The starting design is a 68-residue minibinder with three helices, set against carbon monoxide dehydrogenase from Chloroflexota (possibly just one domain of it). Structures and outcomes here are all computed, so each change in binding is a prediction rather than a measurement.

Target sequence: MKIANHYTFTAPRERIWPLIYDPAALAGLIPGCEKLEQVSPDEYRGQIQLRLPAVVGTYQTYVKLVEREEPSYCLFEGEVSGGPGSVKGTASFRLEALGEGETLMNYEGQGIISGPLGQLNSRFIEGIANTLIKQGLARLNQQAQK

Starting binder: MFYFYAIFVLLFILLPGVKEIAKKGLSEEEQREALRSLVKYASKITGDEDTEELYEQLMEFLEEIKSQ

The binder's first helix lays mostly hydrophobic side chains between the target's strands and helices. The second reaches target Pro31 and Arg139, and the third runs along target Phe124, Ile128 and Thr131. Each mutant is compared with its parent, the best design so far.

## Mutant 1: Glu20Lys

Binder Glu20 only grazes target Ala54. How does Glu20Lys change binding?

Result: Predicted binding stays about the same, and the parent stays. Lysine also just brushes that alanine, so the reversed charge probably has little to act on.

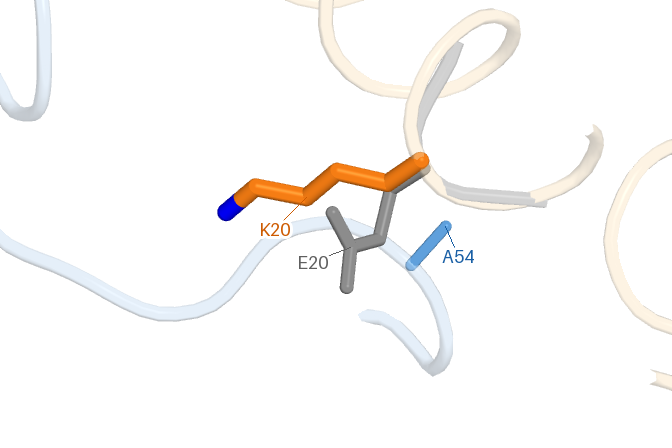
Glu20Lys beside target Ala54, with the old side chain gray, the new one orange and the target's residues blue. In every panel, a dashed line is a polar contact in that particular model; the text follows the consensus of the predictions, so the two can differ.

## Mutant 2: Gly17Val

Binder Gly17 makes glancing contact with target Ala54 and Val55. Is Gly17Val a weaker or stronger partner?

Result: Apparently neither, as modelled, so it is set aside. Valine settles against target Val55, but binder Ile21 loses target Ala54, perhaps cancelling the gain.

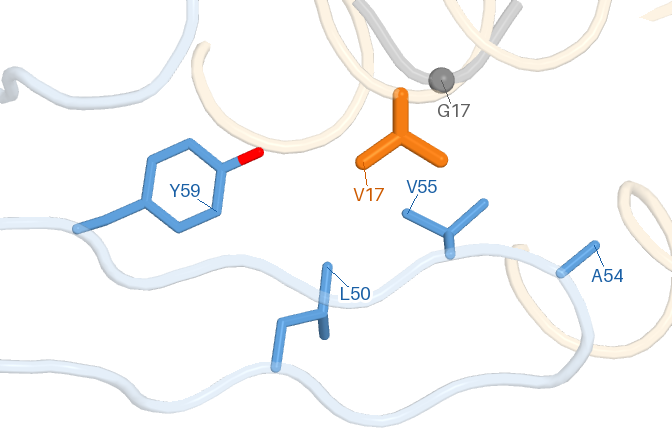
Gly17Val with target Leu50, Ala54, Val55 and Tyr59.

## Mutant 3: Phe4Leu

Binder Phe4 sits among target Phe76, Phe93, Met105, Tyr107, Ile133 and Leu137. Would Phe4Leu bind any differently?

Result: No, essentially no differently in the prediction, and Phe4 stays. Leucine reaches only target Phe76 and Phe93, which suggests this pocket need not be completely filled.

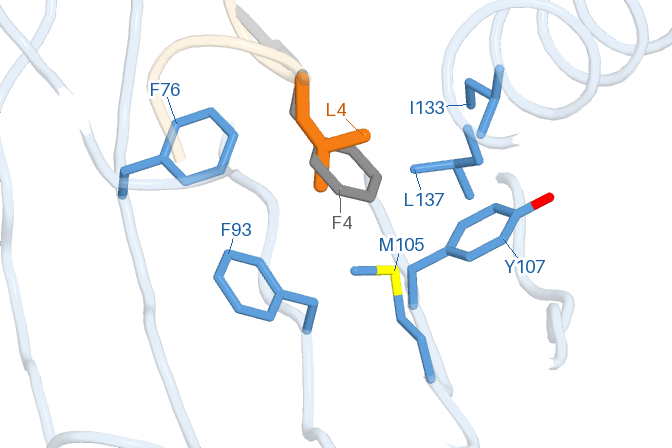
Phe4Leu amid target Phe76, Phe93, Met105, Tyr107, Ile133 and Leu137.

## Mutant 4: Leu58Tyr

Binder Leu58, in the third helix, rests on target Ile128. What does Leu58Tyr do to binding?

Result: It erodes predicted binding and is dropped. Tyrosine still meets target Ile128, but binder Leu10 loses target Leu132 and binder Ile45 loses target Pro31. The larger ring may nudge the binder's helices out of place.

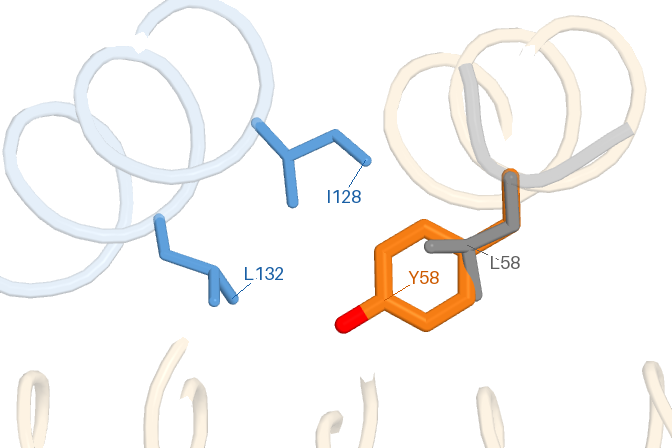
Leu58Tyr near target Ile128 and Leu132.

## Mutant 5: Tyr5Leu, Ile7Val, Gly17Met, Lys44Gln

Binder Tyr5 hydrogen-bonds to target Thr61 and the Tyr62 backbone, while binder Ile7 touches target Leu132 and Ile133. Binder Gly17 skims target Ala54 and Val55, and binder Lys44 meets target Pro31. Do these four edits make a weaker or stronger partner?

Result: Weaker, the prediction suggests, so the parent stays. Val7 and Met17 add hydrophobic contact, but Gln44 leaves target Pro31, and Leu5 loses the hydrogen bonds and its contact with target Leu26. No single edit can be blamed.

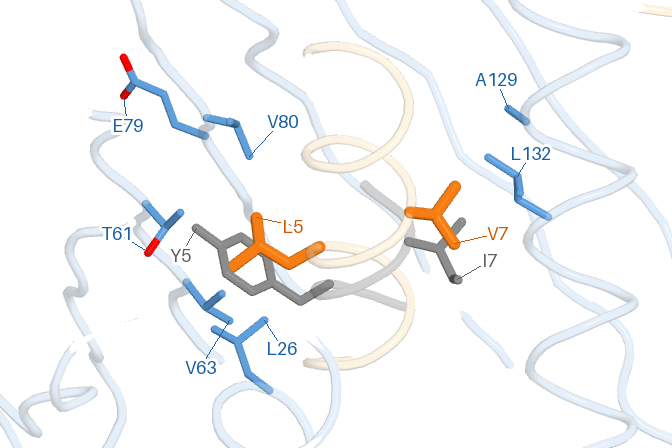
Tyr5Leu and Ile7Val with target Leu26, Thr61, Val63, Glu79, Val80, Ala129 and Leu132.

## Mutant 6: Pro16Ala

Binder Pro16, within the first helix, touches target Pro84 and Leu117. Would Pro16Ala bind any differently from the parent?

Result: Yes, it is predicted to bind more strongly, and it becomes the parent. Alanine keeps only target Pro84, but binder Phe12 picks up target Leu117 and binder Lys19 reaches target Pro116. Proline cannot donate a helical backbone hydrogen bond, so replacing it plausibly lets the helix sit better.

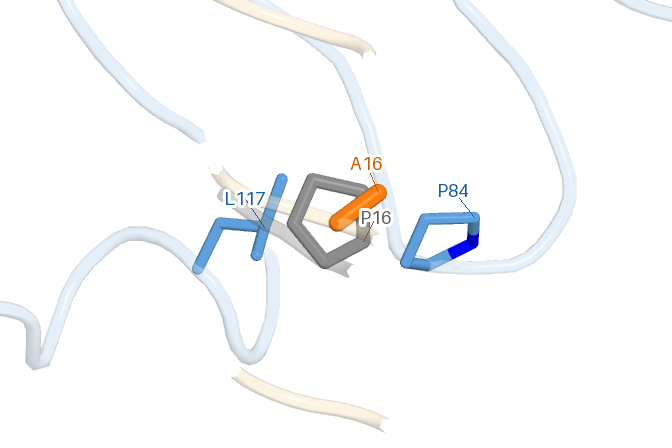
Pro16Ala beside target Pro84 and Leu117.

## Mutant 7: Phe2Tyr, Phe8Leu, Leu15Lys, Leu54Met

Binder Phe2 lies by target residues 20–23, and binder Phe8 covers the strands around target Val80. Binder Leu15 touches target Leu120 and Ile125, and binder Leu54 touches target Leu132. How do these edits together change binding?

Result: They sharply erode predicted binding and are discarded. Tyr2 loses a backbone hydrogen bond to target Ile20, Leu8 covers less strand, and Met54 adds target Ile128. Lys15 finds backbone hydrogen bonds but puts a charge among hydrophobic side chains, a plausible cost that this mutant cannot isolate.

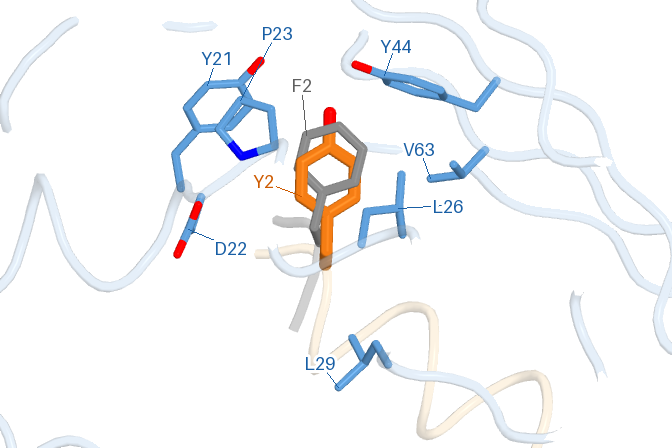
Phe2Tyr with target Tyr21, Asp22, Pro23, Leu26, Leu29, Tyr44 and Val63.

## Mutant 8: Tyr5Phe, Glu64Asp

Binder Tyr5 hydrogen-bonds to target Thr61 and Tyr62, and binder Glu64 leans on target Phe124. Is the Tyr5Phe, Glu64Asp mutant a weaker or stronger partner?

Result: Neither, by prediction, so the parent stands. Phe5 gives up the hydrogen bonds but keeps the ring's neighbours, and Asp64 still meets target Phe124. The ring may matter more than its hydroxyl.

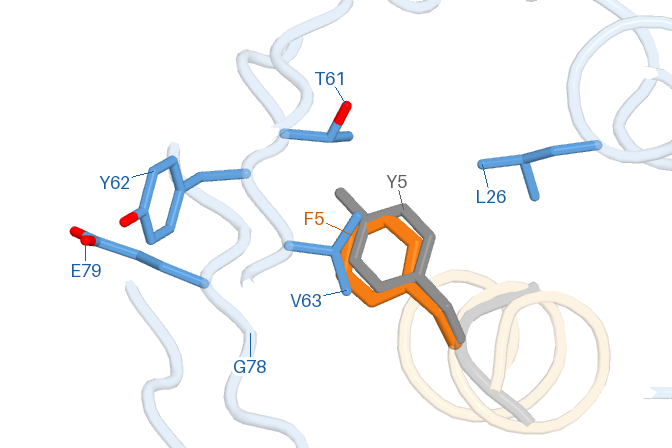
Tyr5Phe among target Leu26, Thr61, Tyr62, Val63, Gly78 and Glu79.

## Mutant 9: Phe2Leu, Leu14Tyr, Leu15Ile, Phe61Ile

Binder Phe2 lies by target residues 20–23, binder Leu14 meets target Leu132, and binder Leu15 touches target Leu120 and Ile125. Binder Phe61 spans target Leu120, Phe124 and Ile128. Would this set of edits bind any differently?

Result: Yes, more weakly in the prediction, and it is dropped. Tyr14 and Ile61 keep the old partners, Ile15 trades target Leu120 for Leu117, and Leu2 touches less. Binder Leu10 and Leu11 both lose target Leu132, possibly crowded out by Tyr14, though the edits cannot be separated.

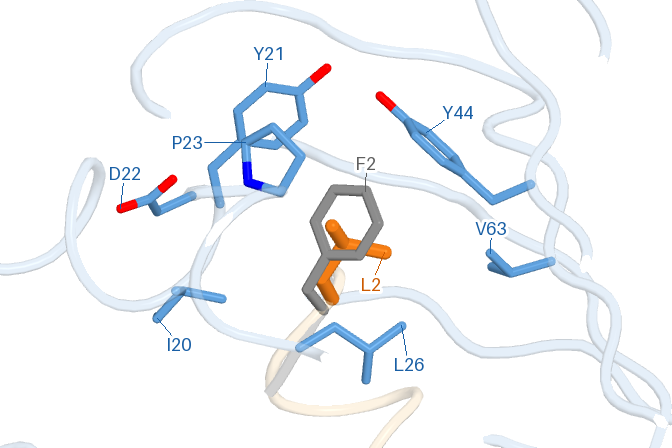
Phe2Leu with target Ile20, Tyr21, Asp22, Pro23, Leu26, Tyr44 and Val63.

## Mutant 10: Phe2Arg

Binder Phe2 touches target Tyr21, Asp22, Pro23, Leu26 and Tyr44, and its backbone hydrogen-bonds to target Ile20. What does Phe2Arg do to binding?

Result: It leaves predicted binding about as is, so Phe2 stays. Arginine keeps the backbone bond and forms a salt bridge with target Asp22, which may offset the lost aromatic packing.

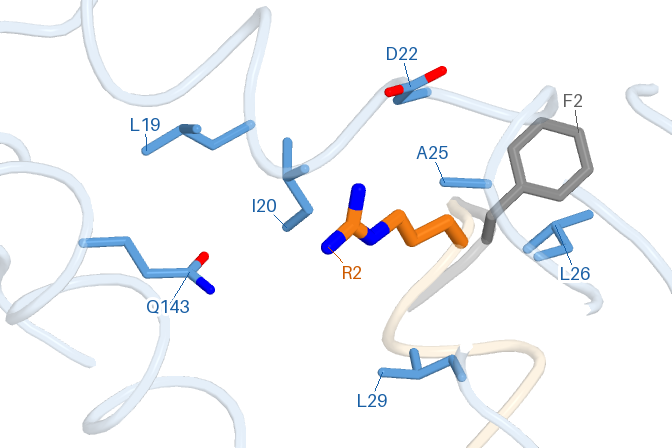
Phe2Arg near target Leu19, Ile20, Asp22, Ala25, Leu26, Leu29 and Gln143.

## Mutant 11: Tyr3His, Phe61Leu

Binder Tyr3 touches target Leu29, Gly136 and Leu140, while binder Phe61 spans target Leu120, Phe124 and Ile128. Is the Tyr3His, Phe61Leu mutant a weaker or stronger partner?

Result: Stronger, it appears from the prediction, and both edits carry forward. His3 keeps target Leu29 and Leu140, and Leu61 keeps only target Phe124. Smaller side chains may ease the fit, but the contacts do not clearly explain the gain or assign it to either edit.

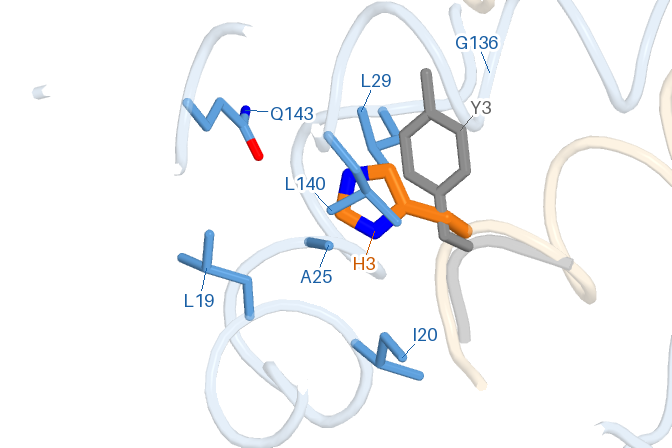
Tyr3His with target Leu19, Ile20, Ala25, Leu29, Gly136, Leu140 and Gln143.

## Mutant 12: Leu14Phe, Leu58Tyr

Binder Leu14 rests on target Leu132, and binder Leu58 on target Ile128. Would Leu14Phe with Leu58Tyr bind any differently?

Result: Yes, far more weakly as modelled, so the parent stays. Both rings keep the old partners, but as with Leu58Tyr alone, binder Leu10 loses target Leu132 and binder Ile45 loses target Pro31. The repeat suggests crowding, which Phe14 may worsen.

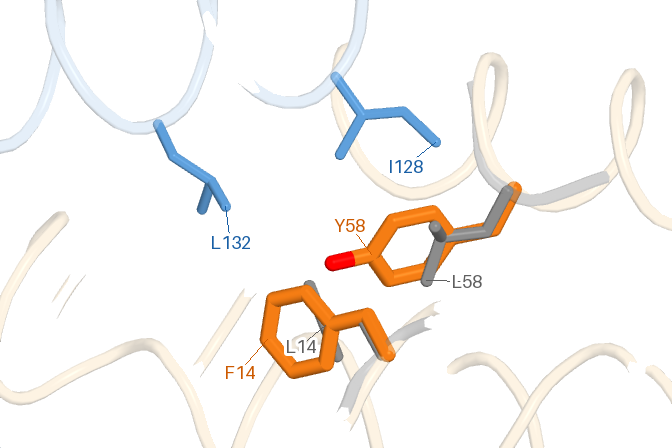
Leu14Phe and Leu58Tyr beside target Ile128 and Leu132.

## Mutant 13: Ile45Val

Binder Ile45 touches target Ile30 and Pro31, and its backbone hydrogen-bonds to target Arg139. How does Ile45Val change binding?

Result: Predicted binding hardly moves, and the parent is kept. Valine retains the hydrogen bond but loses the side-chain contacts, which seem to contribute little.

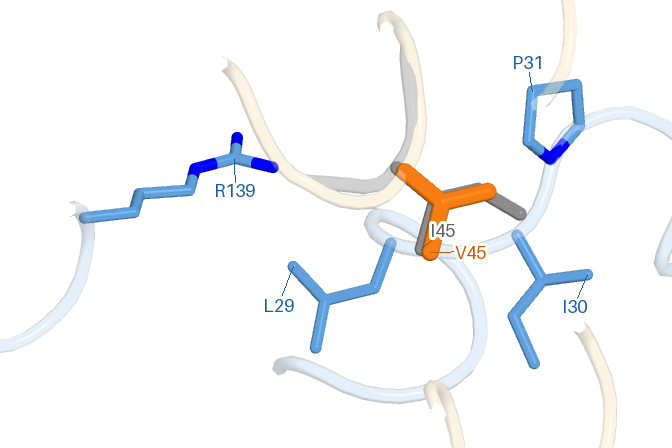
Ile45Val near target Leu29, Ile30, Pro31 and Arg139.

## Mutant 14: Lys44Arg

Binder Lys44 lies against target Pro31. Is Lys44Arg a weaker or stronger partner?

Result: Apparently neither, by computation, so Lys44 stays. Arginine meets the same proline, as one might expect from another long, positive side chain.

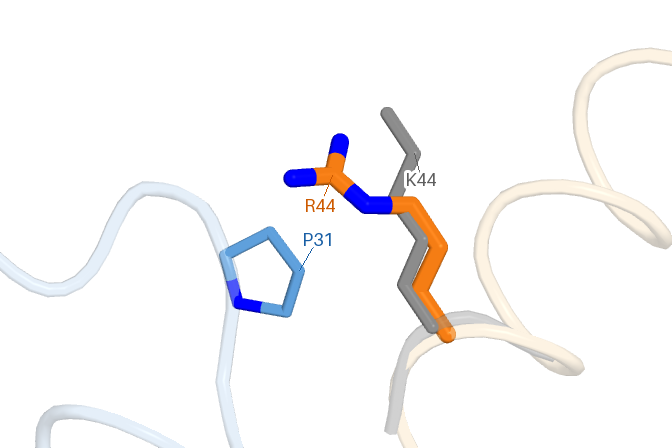
Lys44Arg against target Pro31.

## Mutant 15: Phe8Leu, Lys19Tyr, Ile45Val, Asp48Ser

Binder Phe8 covers target Gly78 to Val80 and Val87, and binder Lys19 touches target Pro116 and Leu117. Binder Ile45 meets target Ile30 and Pro31, and binder Asp48 hydrogen-bonds to target Gln135. Would these edits leave the binder binding any differently?

Result: Yes, more strongly in the prediction, and this becomes the parent. Leu8 shifts to target Phe76, Val45 touches target Leu29 and Ile30, and Ser48 keeps the hydrogen bond. Tyr19 adds target Pro84, and aromatic rings often stack well on prolines. The credit belongs to the set, although Ile45Val alone made little difference.

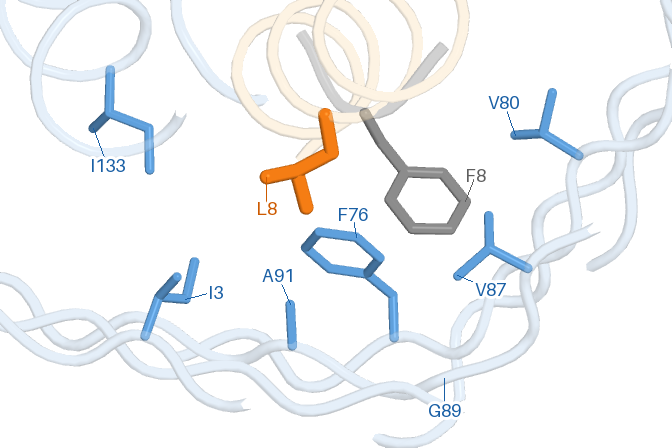
Phe8Leu with target Ile3, Phe76, Val80, Val87, Gly89, Ala91 and Ile133.

## Mutant 16: Lys24Arg

Binder Lys24 touches target Ala54. What does Lys24Arg do to binding?

Result: Predicted binding is about unchanged, and the parent stays. Arginine adds a hydrogen bond to the backbone of target Ala54, perhaps too exposed to water to count for much.

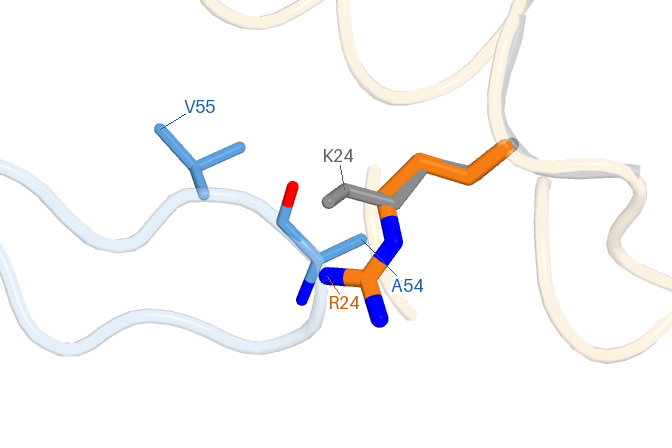
Lys24Arg beside target Ala54 and Val55.

## The best design and what the target wants

Mutant 15 is the best design, carrying Tyr3His, Phe8Leu, Pro16Ala, Lys19Tyr, Ile45Val, Asp48Ser and Phe61Leu. It is predicted to bind far better than the start, with a confidently modelled interface.

Final binder: MFHFYAILVLLFILLAGVYEIAKKGLSEEEQREALRSLVKYASKVTGSEDTEELYEQLMELLEEIKSQ

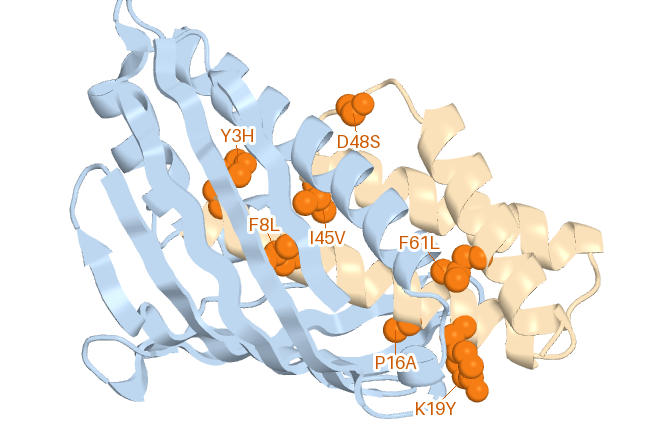
The final complex, with the target pale blue, the binder pale orange and side chains that differ from the start as orange spheres.

The predictions favor a largely hydrophobic first helix, with alanine rather than proline at binder position 16, the only gain traced to a single edit. Binder position 4 takes phenylalanine or leucine against target Phe76, while rings at binder 5 and 12 cover the target's strands. Backbone hydrogen bonds to target Ile20 and Arg139, and a polar side chain at binder 48 facing target Gln135, round out the modelled interface.

Binder His3 with Leu61 is favored as a pair, and Leu8, Tyr19, Val45 and Ser48 as a group. Leucine looks safest at binder 14, 15 and 58, along target Ile125, Ile128 and Leu132. The clearest thing to avoid is tyrosine at 58. Rings at 14 and lysine at 15 are also suspect, though they appear only alongside other edits. Charged swaps at binder 20, 24 and 44 make little predicted difference.